# Editing a Minibinder Against a DUF4468 Protein

The target was a DUF4468 domain-containing protein from a Flavobacteriales bacterium.

Target sequence: MGRYFWLLFALLAGRFGIAQSADSSMAITFTGAINLPLAMKPMHALAMEAWKVSFGREPGAAIVLNDADKGVLEATAHFNYRSAKLNGREETMGRVSYRVRIRSENGTCSVGVTQFKHQGNKAALRGGIDLGLVTVSGPPLGRTPGLSPWGAKNIMAEVRARSRSTADRVIRAFVAAMQATASDR

Starting binder: MVIIINLTPSGKEQVLAFDPETDELRELTEEEAEDALESDGFGFDSEEDMDEMFRRTGKALREANR

The two are predicted to dock like this:
């Protein structure tokens, strides 16, 4: 009773409503963290090693920024996408690219997975439909010629769920690799 | 709410909710975490805003682990 009541009130709070409205067009972001008794530079070195065995094994993985002085590692990757829904499957088949940002500080390493972008396979018979940036909620921001508004919204929701599943899996792998490598030292 | 997959120093995996209005952390129960990871989303306007959020959450995590 009280726990359910708390969750309902938190979801209905005016701040949530305002933040939900302002956040709906922003790039959805998934986060992870780990605390280790390391200074920033050793933490960053550890994060580089953990990246290699986690995010670095993902399709298309590449480091795009390695700033050891600021403790920042940025990378990109993708996953292949094929809808489980019959409507729009061929038209939206393609890839979802994303960015990973890992920040090391004294005592903490944080990771964000963000900037998921859906691109249809342009070599497909129908010329692949791009859903674009995966936002916090709602339908695609841009036009999706060839899909009904309802179809585009439903496919985007599936892409969002696949993005969350991918991020959760690889974030867990990353923080586990951080812990395992730190324990071996 | 910002949902964080966290690994404690003891190696326990937990899911935390961070309130960006108050900078408060709360450990979610297994049922709460399952629901939050499937439905909740958060975004940032820029990489700078995400970095600041990381700084705030990192500080809160270090304080919670004292």
């Amino acid at each position: 009773m009280g726990r359910y009541f708390w969750l309902l009130f938190a979801l209905l709070a005016g701040r949530f409503g305002i933040a939900q409205s302002a956040d709906s067009s922003m790039a959805i972001t998934f986060t992870g963290a780990i605390n280790l008794p390391l200074a920033m530079k050793p933490m960053h070195a550890l994060a580089m090693e953990a990246w290699k065995v986690s995010f670095g094994r993902e399709p298309g993985a590449a480091i795009v920024l390695n700033d050891a002085d600021k403790g920042v590692l940025e990378a990109t990757a993708h996953f292949n996408y094929r809808s489980a829904k019959l409507n729009g499957r061929e038209e939206t088949m393609g890839r979802v690219s994303y960015r990973v940002r890992i920040r090391s500080e004294n005592g903490t390493c944080s990771v964000g997975v963000t900037q998921f972008k859906h691109q249809g396979n342009k070599a497909a018979l129908r010329g692949g439909i791009d859903l674009g940036l995966v936002t916090v909620s709602g339908p695609p921001l841009g036009r999706t010629p060839g899909l009904s508004p309802w179809g585009a919204k439903n496919i985007m929701a599936e892409v969002r769920a696949r993005s969350r599943s991918t991020a959760d899996r690889v974030i867990r792998a990353f923080v586990a690799a951080m812990q395992a490598t730190a324990s071996d030292r | 709410m910002v949902i964080i997959i966290n690994l404690t120093p003891s190696g326990k995996e937990q899911v935390l909710a961070f309130d960006p209005e108050t900078d408060e952390l709360r450990e979610l129960t297994e049922e709460e975490a399952e629901d939050a990871l499937e439905s909740d989303g958060f975004g940032f306007d820029s990489e700078e805003d995400m970095d600041e959020m990381f700084r705030r959450t990192g500080k809160a995590l270090r304080e919670a682990n004292r």

Every structure and binding effect described here was computed rather than measured.

## Round 1: Asp40→Glu/Gly58→Pro

Asp40→Glu/Gly58→Pro was predicted to reduce affinity greatly. Loop residue Asp40 had grazed target Arg164, while Gly58, in the second helix, had lain near target Glu105 and Thr108. The variant could not be placed reliably. Proline tends to break helices, a plausible cause, but the edits were not tested separately.

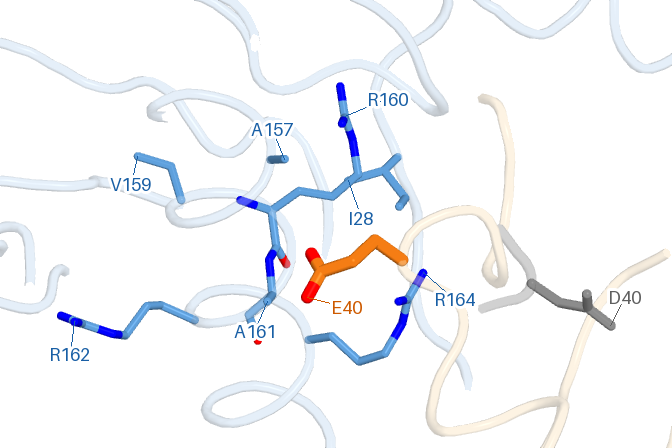
Asp40→Glu, overlaid on the earlier pose near Ile28 and Arg164, with the old side chain gray, the new one orange and target residues blue. These views use one predicted model apiece and draw its polar contacts as dashes; the text follows the consensus of the predictions, so the two can differ.

## Round 2: Leu37→Phe/Phe42→Met

This variant was expected to bind less tightly than the incumbent. Position 37, in the first helix, lost its backbone hydrogen bond to target Arg164, while loop position 42 kept its backbone pairing with target Thr29. The pose shifted, and binder Ile5 and Leu7 lost backbone bonds to target Thr31 and Ala33, respectively, suggesting weakened strand pairing.

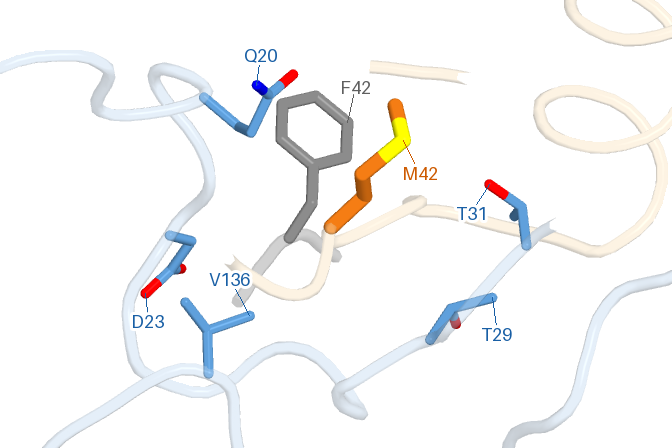
Phe42→Met with target Thr29, Thr31 and Val136.

## Round 3: Asn6→Gln

With Asn6→Gln, predicted affinity fell. Either amide, on the first strand, only brushed the target around Ala33 and Ile34. Neighboring Leu7, however, lost its backbone bond to Ala33 and its packing against Ile34. The longer side chain may have disturbed the fit between strands.

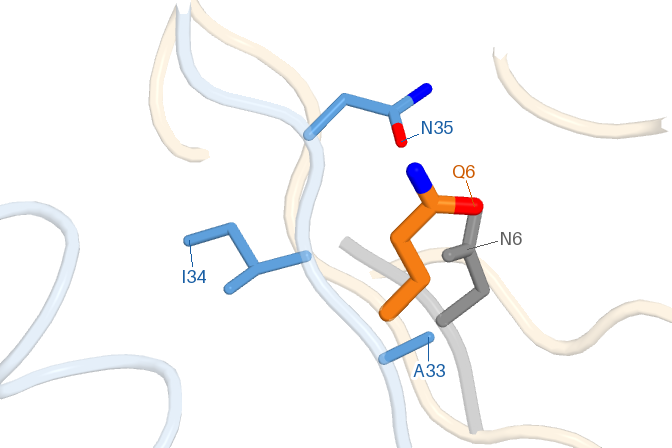
Asn6→Gln beside target Ala33, Ile34 and Asn35.

## Round 4: Ile3→Val/Asp51→Glu

Ile3→Val/Asp51→Glu brought a large loss of predicted affinity. Strand position 3 kept its backbone bond to target Thr31. In the second helix, Glu51 retained the salt bridge to target Arg101 and replaced a backbone hydrogen bond to Arg103 with a salt bridge. Binder Ile5 lost contact with target Ile171, but these changes hardly explained so large a drop.

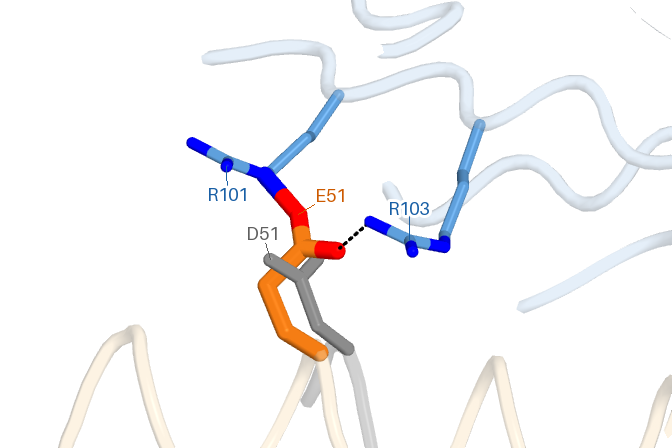
Asp51→Glu with target Arg101 and Arg103.

## Round 5: Val2→Thr

The Val2→Thr variant was predicted to bind more tightly and became the incumbent. Val2, on the first strand, had skimmed target Thr31, whereas threonine made no lasting contact. Elsewhere, binder Phe42 settled against target Thr29 and Thr31, and Asp51 gained a salt bridge to target Arg103. The benefit was probably indirect, with a polar side chain suiting a position that contributed little packing.

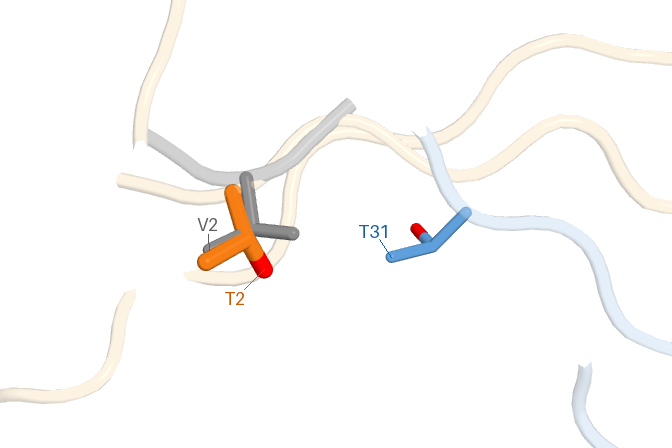
Val2→Thr near target Thr31.

## Round 6: Leu37→Val

Leu37→Val lowered predicted affinity. Valine rested against target Arg164 but lacked the backbone hydrogen bond made at Leu37. Being shorter and branched close to the backbone, valine suits helices less well and may have altered how this one met the target.

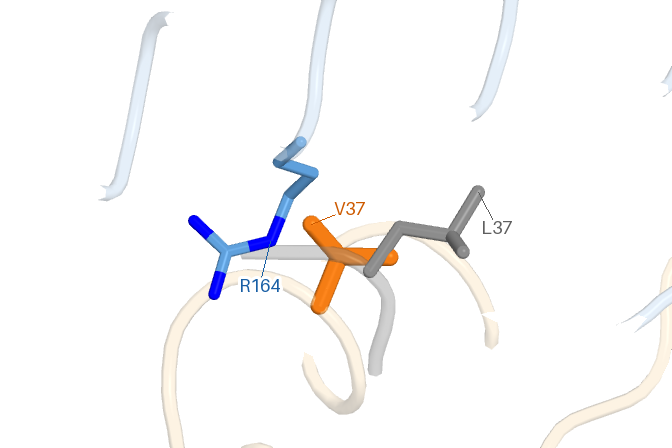
Leu37→Val near target Arg164, with the old binder overlaid on the new pose.

## Round 7: Gly11→Ala/Asp40→Asn

This pair sharply reduced predicted affinity. Gly11, in the second strand, had only brushed target Gln179, and Asp40 had no stable contact in the incumbent. No dependable pose emerged for the variant. Lost glycine flexibility or lost charge might have mattered, but the contacts offered no explanation.

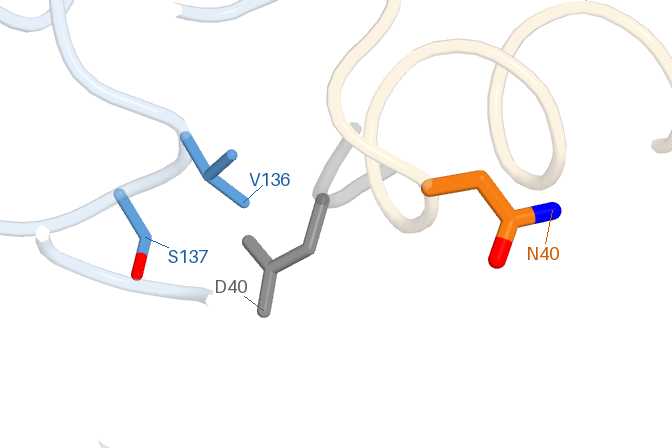
Asp40→Asn, overlaid on the earlier pose near target Val136 and Ser137.

## Round 8: Phe54→Leu

The Phe54→Leu variant was expected to bind far less tightly than the incumbent. From the second helix, Phe54 had lain across target strand residues Thr31, Ser110 and Val111. With leucine, the binder's placement became uncertain. A broad, flat ring apparently covered this surface in a way that a smaller, branched side chain could not.

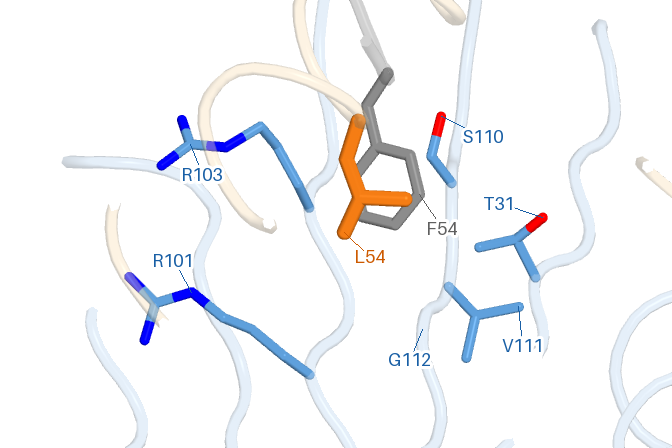
Phe54→Leu with target Thr31, Ser110 and Val111.

## Round 9: Leu37→Phe

With Leu37→Phe alone, predicted affinity held roughly steady, and the incumbent stayed. Phenylalanine preserved the backbone bond to target Arg164 and added packing against it, while binder Asp51 traded its salt bridge to target Arg103 for a backbone hydrogen bond. This tolerance cast suspicion on Phe42→Met in round 2, although that earlier variant also lacked Thr2.

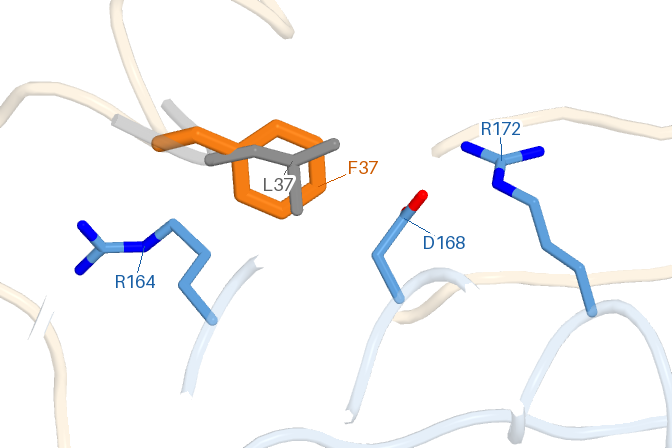
Leu37→Phe with target Arg164, Asp168 and Arg172.

## Round 10: Phe44→Ile/Arg62→Phe

Phe44→Ile/Arg62→Phe was a strongly unfavorable change for predicted affinity. Loop position 44 exchanged packing on target Thr29 for backbone pairing with Ala27. In the second helix, position 62 lost its salt bridge to target Glu105, hydrogen bonds to Asn106 and Thr108, and packing on Gly107. Binder Phe54 also slipped off target Thr31. Neither edit could be blamed individually.

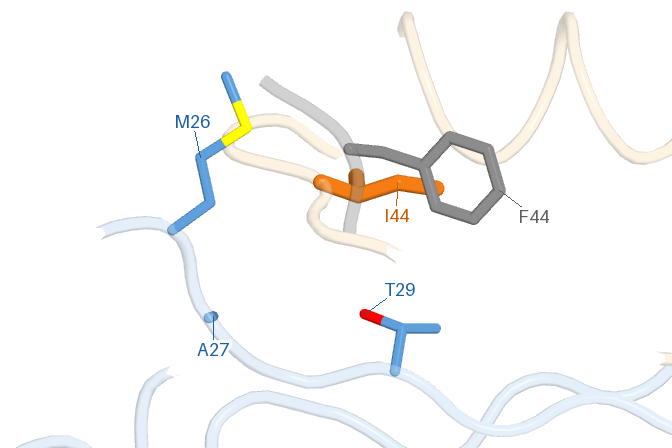
Phe44→Ile with target Met26, Ala27 and Thr29.

## Round 11: Glu13→Phe

The Glu13→Phe variant was predicted to bind more tightly and became the incumbent, retaining Thr2. Glu13, on the second strand, had formed a salt bridge with Arg172 on a target helix. Phenylalanine instead packed against Arg172 and Val175. Exposed salt bridges often contribute little, so covering valine and the arginine's hydrocarbon stem was plausibly worth more.

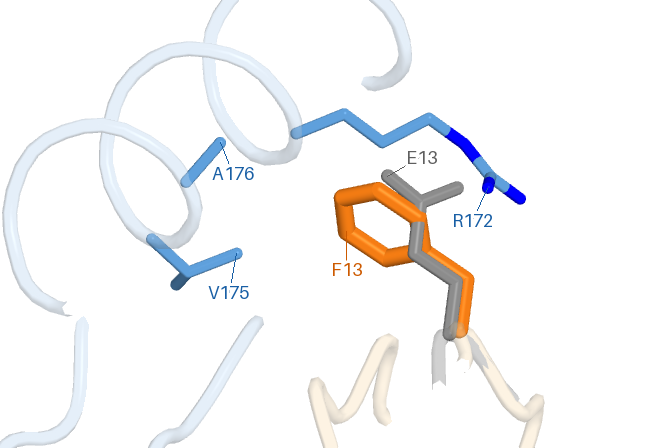
Glu13→Phe with target Arg172, Val175 and Ala176.

## Round 12: Ile5→Val/Arg62→Glu

Ile5→Val/Arg62→Glu left predicted affinity about level, so the incumbent stood. Val5 kept the backbone pairing with target Thr31 and Ala33 and the packing on Ile171 and Arg172, but no longer reached Asp168. Glu62 gave up arginine's salt bridge and hydrogen bonds. The pose shifted, and binder Asn65 replaced Leu61 in bonding to target Asn35. Arg62's contacts therefore seemed dispensable, at least in this combination.

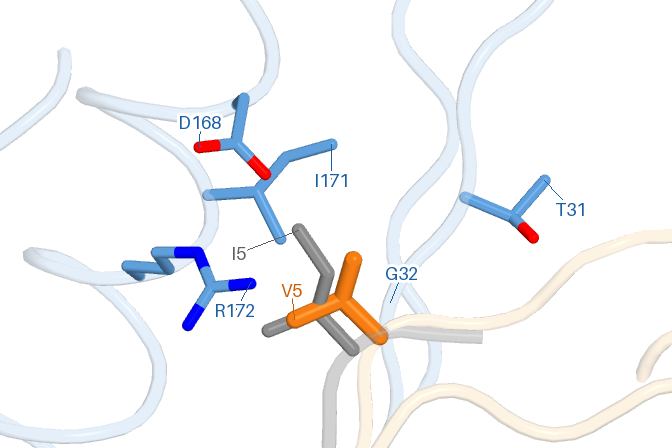
Ile5→Val with target Thr31, Asp168, Ile171 and Arg172.

## Round 13: Phe54→Met

Phe54→Met caused a steep fall in predicted affinity. Methionine still touched target Ser110 and Val111 but missed Thr31. The binder moved, and its Leu7 lost the backbone bond to target Ala33. As with leucine, hydrophobicity alone seemed unable to replace the ring's shape.

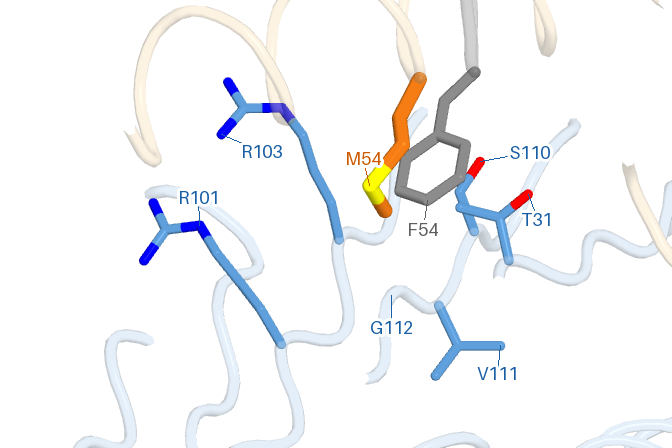
Phe54→Met with target Thr31, Ser110 and Val111.

## Round 14: Ser39→Asn/Gly41→Pro

This variant was expected to bind more tightly and became the incumbent. Position 39, in the first helix, made no persistent contact before or after. In the loop, Gly41 had merely brushed target Val136, whereas proline nestled against Ile28 and Val136. The pose shifted: binder Leu37 lost its bond to target Arg164 but gained packing on Phe30, and binder Ile4 and Leu7 reached target Ala33 and Ala176, respectively. Proline may have added nonpolar contact while stiffening the loop, though its contribution was not isolated.

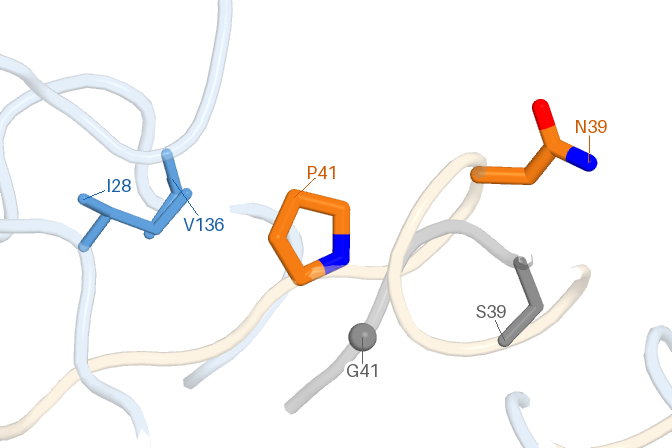
Ser39→Asn/Gly41→Pro with target Ile28 and Val136.

## Round 15: Phe44→Trp/Phe54→Ile

With Phe44→Trp/Phe54→Ile, predicted affinity dropped sharply. Phe44 had rested on target Thr29, and Phe54 on Thr31, Arg103, Ser110 and Val111. The variant yielded no trustworthy pose. Losing the ring at position 54 fitted the earlier results, leaving tryptophan's own effect unknown.

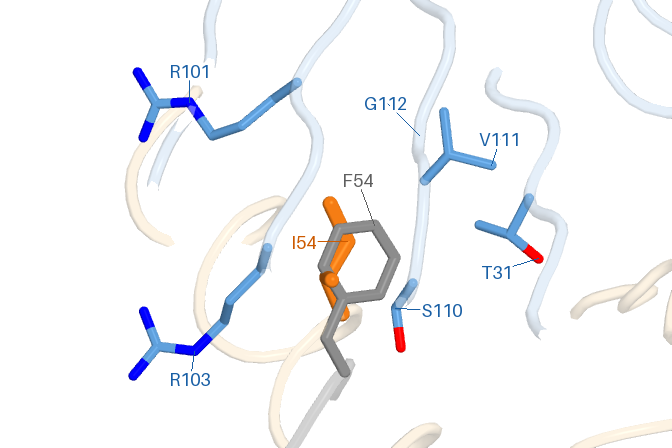
Phe54→Ile with target Thr31, Arg103, Ser110 and Val111.

## What the Target Wants

The best design came from round 14 and carried Val2→Thr/Glu13→Phe/Ser39→Asn/Gly41→Pro. It was predicted to bind far better than the starting design, with a confidently modelled interface.

Final binder: MTIIINLTPSGKFQVLAFDPETDELRELTEEEAEDALENDPFGFDSEEDMDEMFRRTGKALREANR

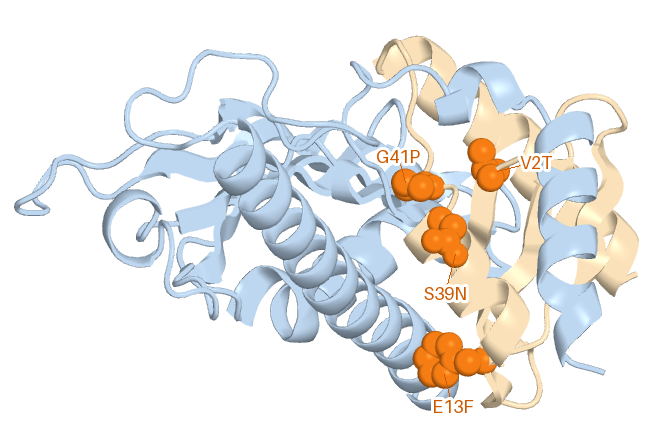
The final complex, with the target pale blue, the binder pale orange and side chains that differ from the start as orange spheres.

The predictions favored intact backbone pairing of binder Ile5 and Leu7 with target Thr31 and Ala33, and of binder Phe42 with target Thr29. Around this, they favored nonpolar packing: Ile5, Leu7 and Phe13 against the target helix bearing Ile171, Arg172 and Val175, and probably Pro41 against target Ile28 and Val136. Phe54 showed the clearest side-chain requirement, apparently for an aromatic ring across the target's strands.

Position 37 accepted leucine or phenylalanine, and polar threonine suited position 2. Binder Glu47 and Asp51 complemented target Arg101, with Asp51 also reaching Arg103, although additional salt bridges did not guarantee improvement.

The predictions argued against replacing Phe54 with an aliphatic residue, lengthening Asn6, putting valine at position 37, or loosening the pairing between Leu7 and target Ala33. More tentatively, because these edits came only in pairs, they discouraged proline at position 58 and changes to Ile3, Gly11, Asp40, Phe42, Phe44 or Asp51.